Side-chain swaps in a nanobody against Nocardia YbaB

Target, the nucleoid-associated protein YbaB from Nocardia: MVTDFAALEADATAQIHRMRRLAEDIAAIKVDHTSDDATVTAVVDGAGRLLDLRLTEGISRLSPTEFDSAVVTAASVAAQRALAVRGGLVEDFNSKVNKQQQGEQ

Starting binder, a 118-residue nanobody: QVQLQESGGGLVQAGGSLRLSCAGSGRFNIGTLIAWFRQAPGKEREFVSSIFLLNDHKVYRDSVKGRFTIARDNAANAVYLQMNSLKPEDTAVYYCAAIDLVTLKSYWGQGTQVTVSS

In silico complex, binder last:
Amino acid sequence: MVTDFAALEADATAQIHRMRRLAEDIAAIKVDHTSDDATVTAVVDGAGRLLDLRLTEGISRLSPTEFDSAVVTAASVAAQRALAVRGGLVEDFNSKVNKQQQGEQ
Amino acid sequence: QVQLQESGGGLVQAGGSLRLSCAGSGRFNIGTLIAWFRQAPGKEREFVSSIFLLNDHKVYRDSVKGRFTIARDNAANAVYLQMNSLKPEDTAVYYCAAIDLVTLKSYWGQGTQVTVSS
Repeated sequence: MVTDFAALEADATAQIHRMRRLAEDIAAIKVDHTSDDATVTAVVDGAGRLLDLRLTEGISRLSPTEFDSAVVTAASVAAQRALAVRGGLVEDFNSKVNKQQQGEQ
Repeated sequence: QVQLQESGGGLVQAGGSLRLSCAGSGRFNIGTLIAWFRQAPGKEREFVSSIFLLNDHKVYRDSVKGRFTIARDNAANAVYLQMNSLKPEDTAVYYCAAIDLVTLKSYWGQGTQVTVSS
């Protein structure tokens, strides 16, 4: 009985720390994407929200349509990659939980 | 449905100054990139300057650096282009563009004429 409570409390504490670590890792996500011609770089966070947009002087070679497309694509690709990084962190977290349960085999 | 209105164009002598303004019918989202383009007679439309509203990151084409300044005016919900030391080669129709990176929609103004006489 007492031993069961101590083990349960230790398990719960460990899980809280792992969840906190995951939250910290997600909060630290910062992903950039640079267009193929290196004229546009977009930086996003773990929610895919835009943090920064950097343009080089090379954008002066772009037509208005190419400029619009390069900017929109850089932001969109960066967001997709950031969400993929977040998904990977969640998958790794879930795999560790599953592995801990199964790895006692 | 954001609509853009450019203003401030006109005739000025070389060495003079003009301030162009780009105002939106609604408030710009903080994730908006505002850019100025220009088109001289017989030439293709070319990039002049841009500002990303979230962090005030500014870019200029080389030929206008040190003469033109782009900045936001939050009180007027507008972005302006201060053009100093104007040259005849700056003569063009100036267009404002807004690229809203939250909605992924782009908007263009009708243009304002700038004429720099020698």

The site runs from target R49 and L50 along a strand, L51 to L55, through a stretch holding T56, E57, I59 and S60, to a helix presenting P64, F67, D68, V71, V72 and A75. It is largely hydrophobic, with scattered charges such as target D52 and D68. In the starting nanobody, CDR2 lies along the strand, CDR1 and CDR3 reach both strand and helix, and framework residues cover the area around target P64 and F67. Numbering is sequential along each chain and follows no antibody scheme.

All structures and effects on binding are computed predictions, not measurements. Each design is made from, and compared with, the best one so far, called the reference.

Design 1. For the L101S variant, the interface with the target is predicted to bind better. In CDR3, leucine rests against target L50, L53, V71 and V72, whereas serine only grazes L50. The binder shifts: its L33 trades target F67 and V71 for L55, and its F37 reaches target I59. The gain may come from this repositioning, since the lost local contacts do not explain it. This design becomes the reference.

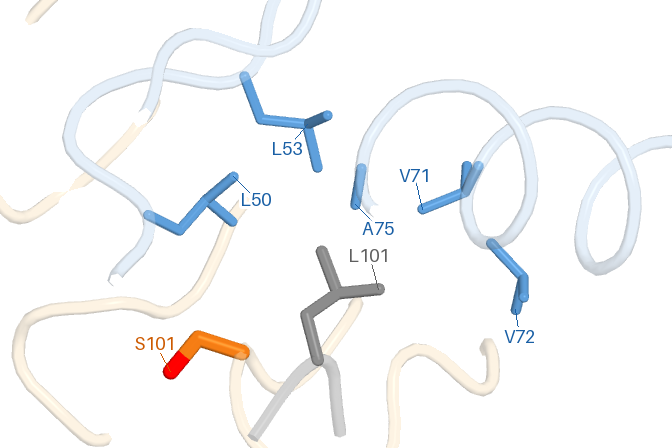
L101S, with the old side chain in gray, the new one in orange, and target L50, L53, V71, V72 and A75 in blue. These views use one predicted model apiece and draw its polar contacts as dashes; the text counts only contacts that most of the models share.

Design 2. Looking at L33V, the predicted binding verdict is strongly unfavorable. The CDR1 leucine spans target L53 and L55, but valine reaches only L53. Valine is still hydrophobic, so the likely problem is its shorter, beta-branched shape. The swap is dropped.

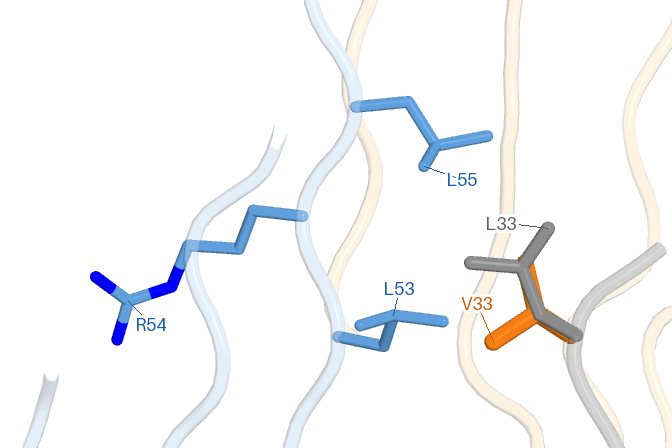
L33V beside target L53, R54 and L55.

Design 3. Versus the reference, the variant with L54R and S101F is predicted to be about as good a binder. In CDR2, arginine keeps leucine's contact with target L51 and hydrogen-bonds to the L50 backbone, but lies against the like-charged target R49. Phenylalanine covers target L50, L53, V71, V72 and A75, a patch serine hardly reaches. Other contacts are exchanged, including the loss of target L55 by binder L33, so gains and costs may cancel. Neither swap is kept.

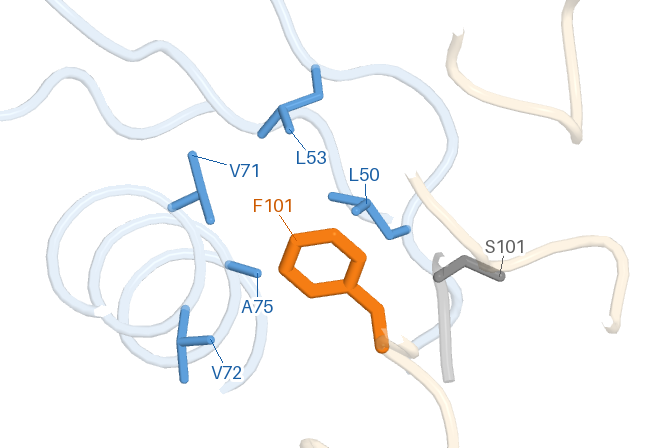
S101F with target L50, L53, V71, V72 and A75.

Design 4. The V59F variant is expected to show weaker binding than the reference. Valine in CDR2 just brushes target L55, while phenylalanine lies across L55, T56, E57 and I59. However, binder F37, F47 and I99 lose contact with target I59, E57 and L53, respectively. In this background the ring seems to gain its contacts at the expense of others, and the reference stands.

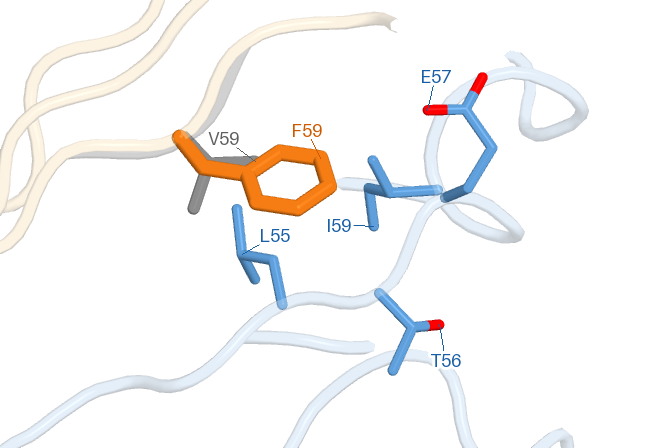
V59F near target L55, T56, E57 and I59, with the old binder laid onto the new pose.

Design 5. The L33Y variant's predicted affinity for the target, compared with that of the reference, is far lower. Leucine sits against target L53 and L55, but the variant cannot be placed reliably, so its contacts are unknown. A large ring with a polar tip may not fit here. Together with design 2, this suggests a narrow tolerance for size and shape, and leucine stays.

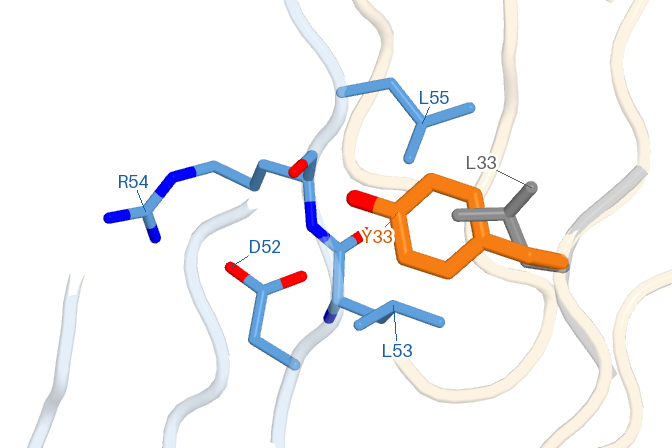
L33Y laid onto the earlier design's pose, beside target D52, L53, R54 and L55.

Design 6. For the S50A variant, the modelled interface binds far worse. Both serine and alanine at this CDR2 position make only slight contact with target L55. Yet the pose moves, with binder F47 leaving target L55 and E57 while binder L33 picks up target F67 and V71. The direct contacts do not explain so large a loss; perhaps the hydroxyl supports the binder's own structure. Serine is retained.

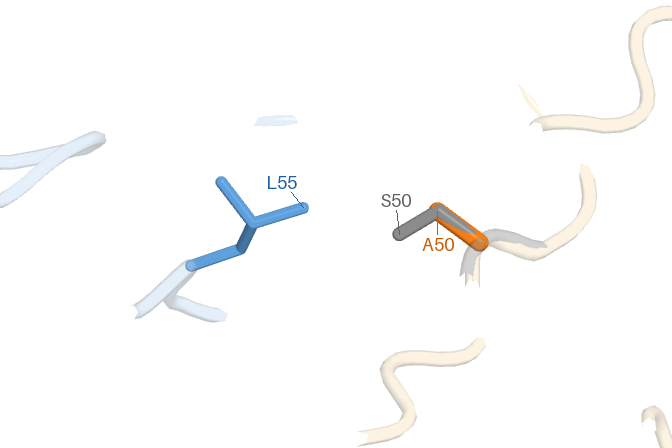
S50A next to target L55, with the old binder laid onto the new pose.

Design 7. Looking at S101F with L104Y, the computed binding verdict is neutral. Phenylalanine again extends from serine's light touch on target L50 across the hydrophobic patch. Nearby in CDR3, tyrosine meets target V72 and A75 where leucine meets V71 and V72. The binder shifts, gaining contacts at target P64 and F67 and losing some at L55 and I59, which may offset the added packing. The reference is unchanged.

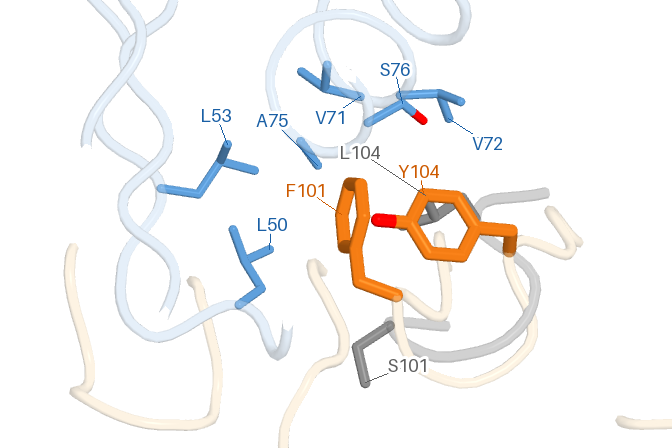
L104Y and S101F near target L50, L53, V71, V72, A75 and S76, with the old binder laid onto the new pose.

Design 8. Versus the reference, the variant with H57V and S101Y is predicted to be much the weaker binder. Histidine in CDR2 hydrogen-bonds to target D52 and leans on target R54, while serine skims target L50. No dependable pose emerges for the variant. Valine cannot supply that side-chain hydrogen bond, and tyrosine may push a hydroxyl into a hydrophobic patch, but their effects cannot be separated. Both are discarded.

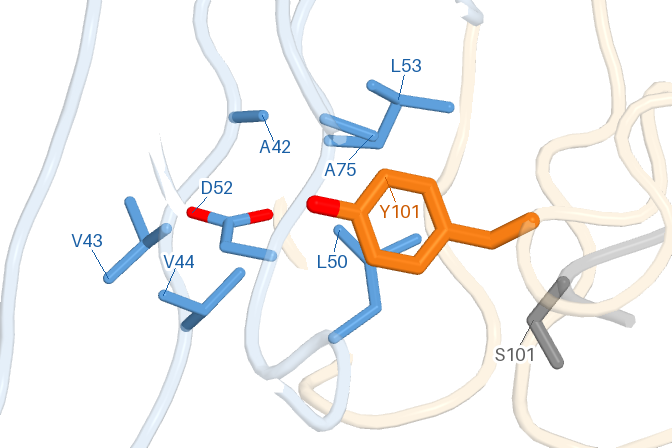
S101Y laid onto the earlier design's pose, with target residues including V44, L50, L53 and A75.

Design 9. The variant with L54V and S106V is expected to show far weaker binding than the reference. At position 54, valine retains little of leucine's contact with target L51. At 106 in CDR3, valine touches target F67 and D68, but serine's hydrogen bonds to D68 are gone. Facing a carboxylate with a nonpolar group is plausibly costly, though either swap could be responsible. Neither goes forward.

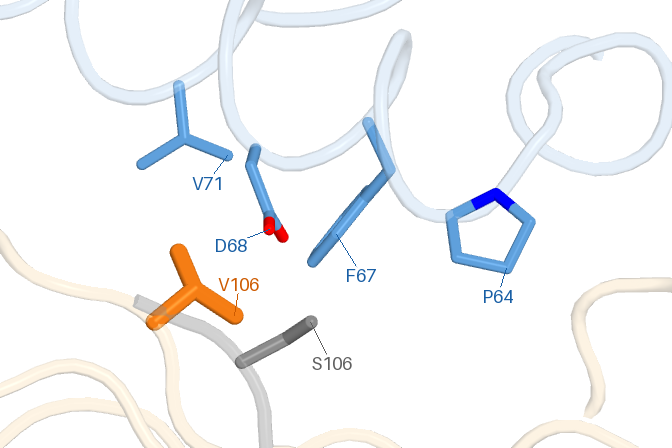
S106V beside target P64, F67, D68 and V71.

Design 10. The H57K variant's computed affinity, compared with that of the reference, is far lower. Lysine replaces histidine's hydrogen bond to target D52 with a salt bridge, but stops packing against target R54 and brings a positive charge close to it. Binder F47 also loses a backbone hydrogen bond to target S60. Histidine, compact and usually uncharged, probably suits this pair of opposite charges better, and it stays.

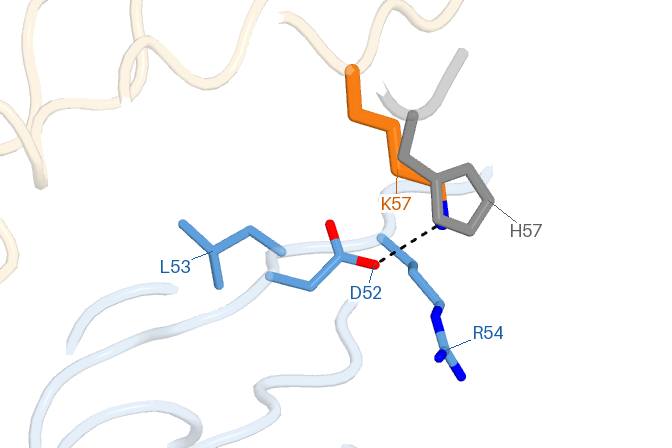
H57K with target D52, L53 and R54.

Design 11. For the variant with L54R and V59F, the interface is predicted to bind better. Arginine extends leucine's contact with target L51 to R49 and L50, and hydrogen-bonds to the L50 backbone despite the nearby positive charge. Phenylalanine covers target L55, T56 and E57, well beyond valine's reach. The pose shifts, returning binder L33 to target F67 and V71. Since V59F alone loses against the same reference, arginine appears to make the difference in this pairing. Both swaps join S101 in the new reference.

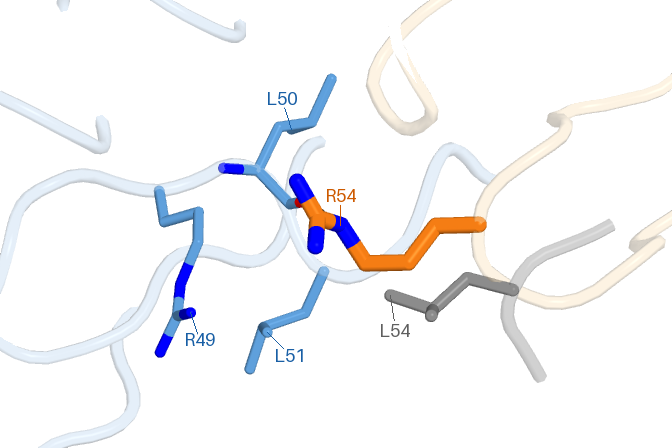
L54R beside target R49, L50 and L51.

Design 12. Looking at F59K, the predicted binding verdict is unfavorable. The ring's packing against target L55, T56 and E57 dwindles to glancing contact with L55 and T56, and lysine forms no salt bridge with E57. Binder L33 and F37 also lose contacts on the target helix. With arginine at binder position 54, a broad nonpolar face seems more useful here than a flexible charge. Phenylalanine remains.

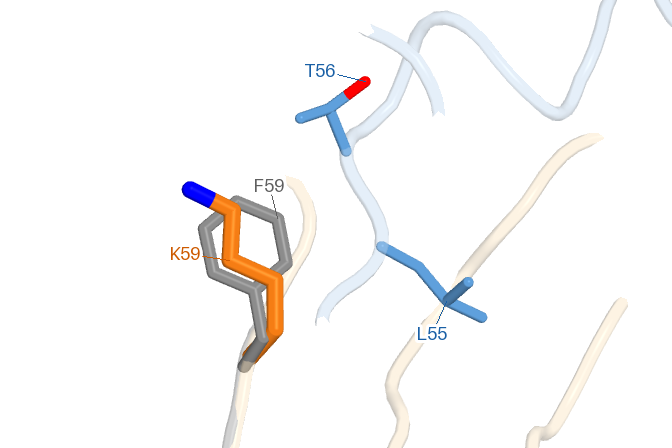
F59K near target L55 and T56, with the old binder laid onto the new pose.

Design 13. Versus the reference, the L104Y variant is modelled as a roughly equal binder. Leucine touches target V72, and tyrosine adds V71 and A75, while binder H57 loses a hydrogen bond to the target L53 backbone. The position apparently accepts a larger side chain without net benefit, and the swap is not adopted.

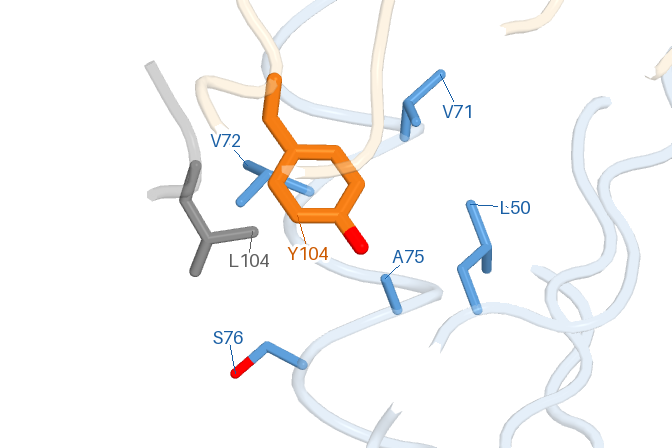
L104Y with target L50, V71, V72, A75 and S76.

Design 14. The N55A variant is expected to show binding on par with the reference. Asparagine in CDR2 hydrogen-bonds to target D52 and the L51 backbone, whereas alanine simply rests against D52. The bond from binder H57 to the target L53 backbone also disappears. These bonds may be worth little more than the bonds to water they replace. The reference keeps asparagine.

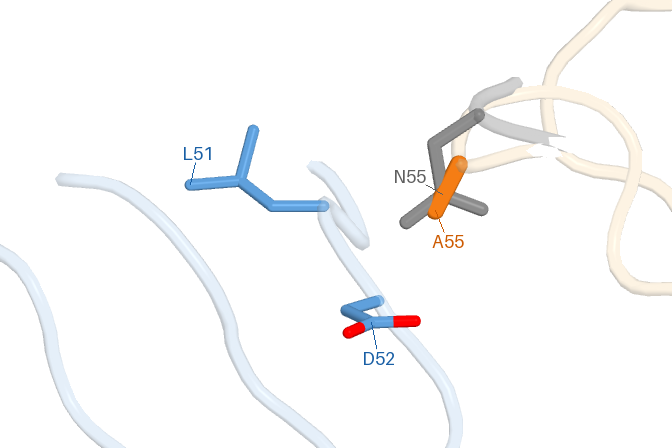
N55A beside target L51 and D52.

Design 15. The R54K variant's predicted affinity, compared with that of the reference, is lower. Lysine keeps contact with target L51 but loses arginine's packing against R49 and L50 and its hydrogen bond to the L50 backbone. Both side chains are positive, so arginine's advantage probably lies in its reach and its flat, hydrogen-bonding guanidinium group. Arginine stays.

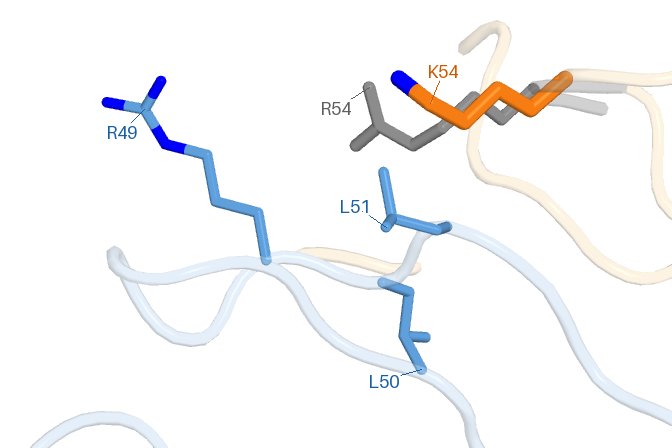
R54K with target R49, L50 and L51.

Design 16. For the S106R variant, the modelled interface binds worse. Serine's hydrogen bond to target D68 gives way to a salt bridge with that residue and a hydrogen bond to the target P64 backbone. Binder H57 loses its bond to target L53, but that also happens in the neutral designs 13 and 14. The contacts do not explain the decline, although confining a long, charged side chain may be costly. The swap is dropped.

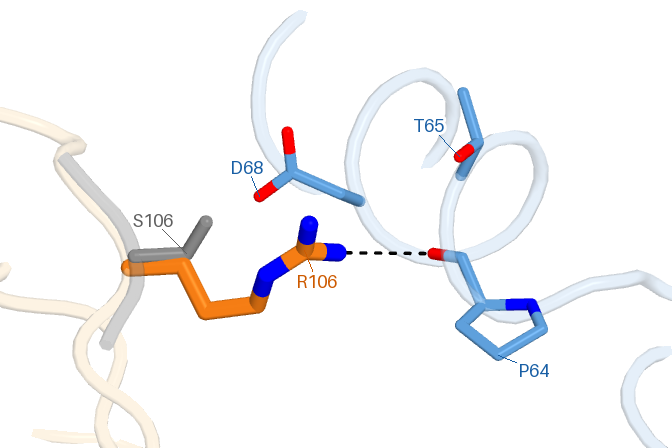
S106R beside target P64, T65 and D68.

Design 17. Looking at A35F, the computed binding verdict is neutral. Both alanine and phenylalanine at this CDR1 position contact target F67. With the larger ring present, binder F37 and I99 lose their own contacts with that residue, so the swap seems mainly to redistribute packing. Alanine is retained.

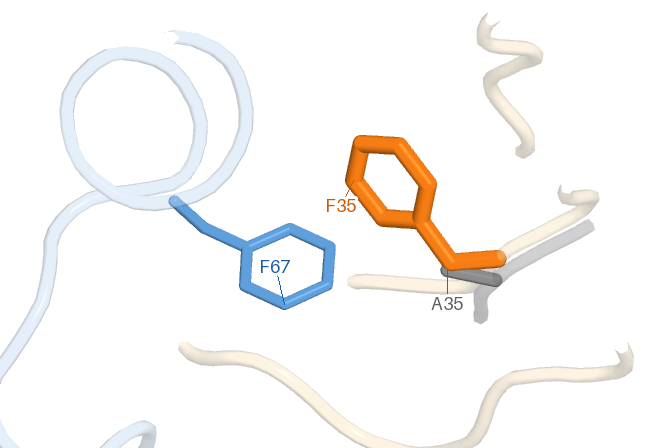
A35F next to target F67.

Design 18. Versus the reference, the variant with F59L and S106R is predicted to be by far the weaker binder. It gives up the ring lying on target L55, T56 and E57 and the serine bonded to target D68, and its pose is too uncertain to assign new contacts. S106R is already unfavorable alone, and the larger drop suggests that leucine adds a cost. Neither swap is kept.

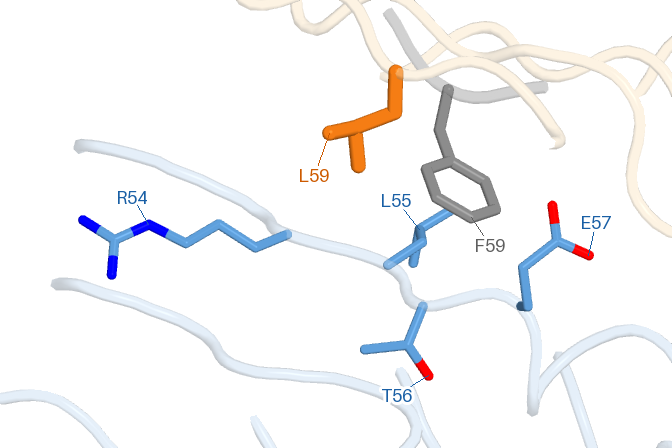
F59L laid onto the earlier design's pose, near target R54, L55, T56 and E57.

Design 19. The S101F variant is expected to show stronger binding than the reference. Serine contacts only target L50, while phenylalanine bridges strand and helix through L50, L53, V71, V72 and A75. This hydrophobic packing apparently outweighs the contacts lost by binder L33, F52 and H57. The same swap appears in the neutral designs 3 and 7, so its value may depend on having both R54 and F59 in the binder. It is carried forward.

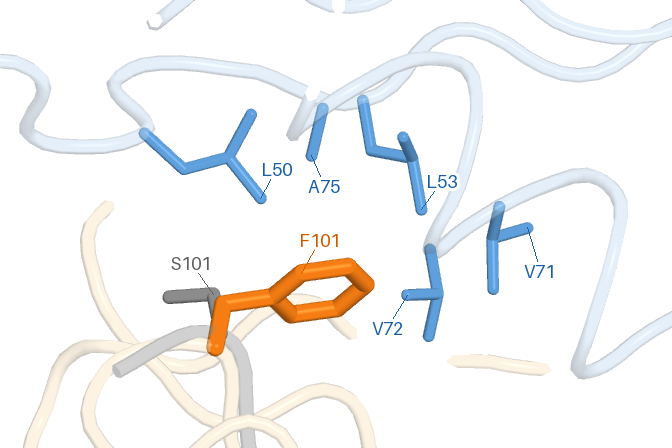
S101F among target L50, L53, V71, V72 and A75.

Design 19 is the best overall. It differs from the starting nanobody by L54R, V59F and L101F, and is predicted to bind far better.

Final sequence: QVQLQESGGGLVQAGGSLRLSCAGSGRFNIGTLIAWFRQAPGKEREFVSSIFLRNDHKFYRDSVKGRFTIARDNAANAVYLQMNSLKPEDTAVYYCAAIDFVTLKSYWGQGTQVTVSS

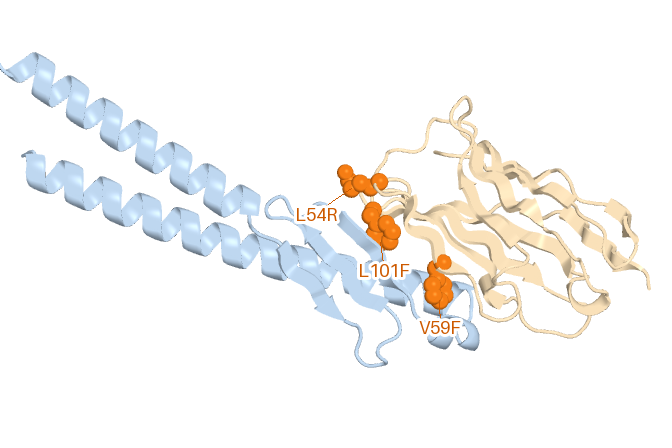
The whole final complex, with the target in pale blue, the binder in pale orange and the side chains that differ from the start as orange spheres.

For this target, the predictions favor hydrophobic coverage of the strand and helix, edged with well-placed hydrogen bonds. Three binder positions do best together: arginine at 54 reaching the target L50 backbone, phenylalanine at 59 over target L55, T56 and I59, and phenylalanine at 101 between target L53 and the helix. They are best judged in combination, since F59 is unfavorable alongside binder L54 and S101, and serine beats leucine at 101 in the starting background.

The predictions also favor keeping binder L33 against target L53, H57 against target D52, a small polar S106 against target D68, and S50 despite its minimal contact. Binder F37, F47 and I99 surround target F67, though no swap tests them. Binder positions 35, 55 and 104 tolerate the swaps tried without gaining from them.

Swaps to avoid, on these predictions, are valine or tyrosine at binder position 33, alanine at 50, lysine at 54, 57 or 59, and arginine at 106. In particular, the target's acidic residues appear to prefer compact hydrogen-bonding partners, as the designs that add a salt bridge to target D52 or D68 both have weaker predicted binding.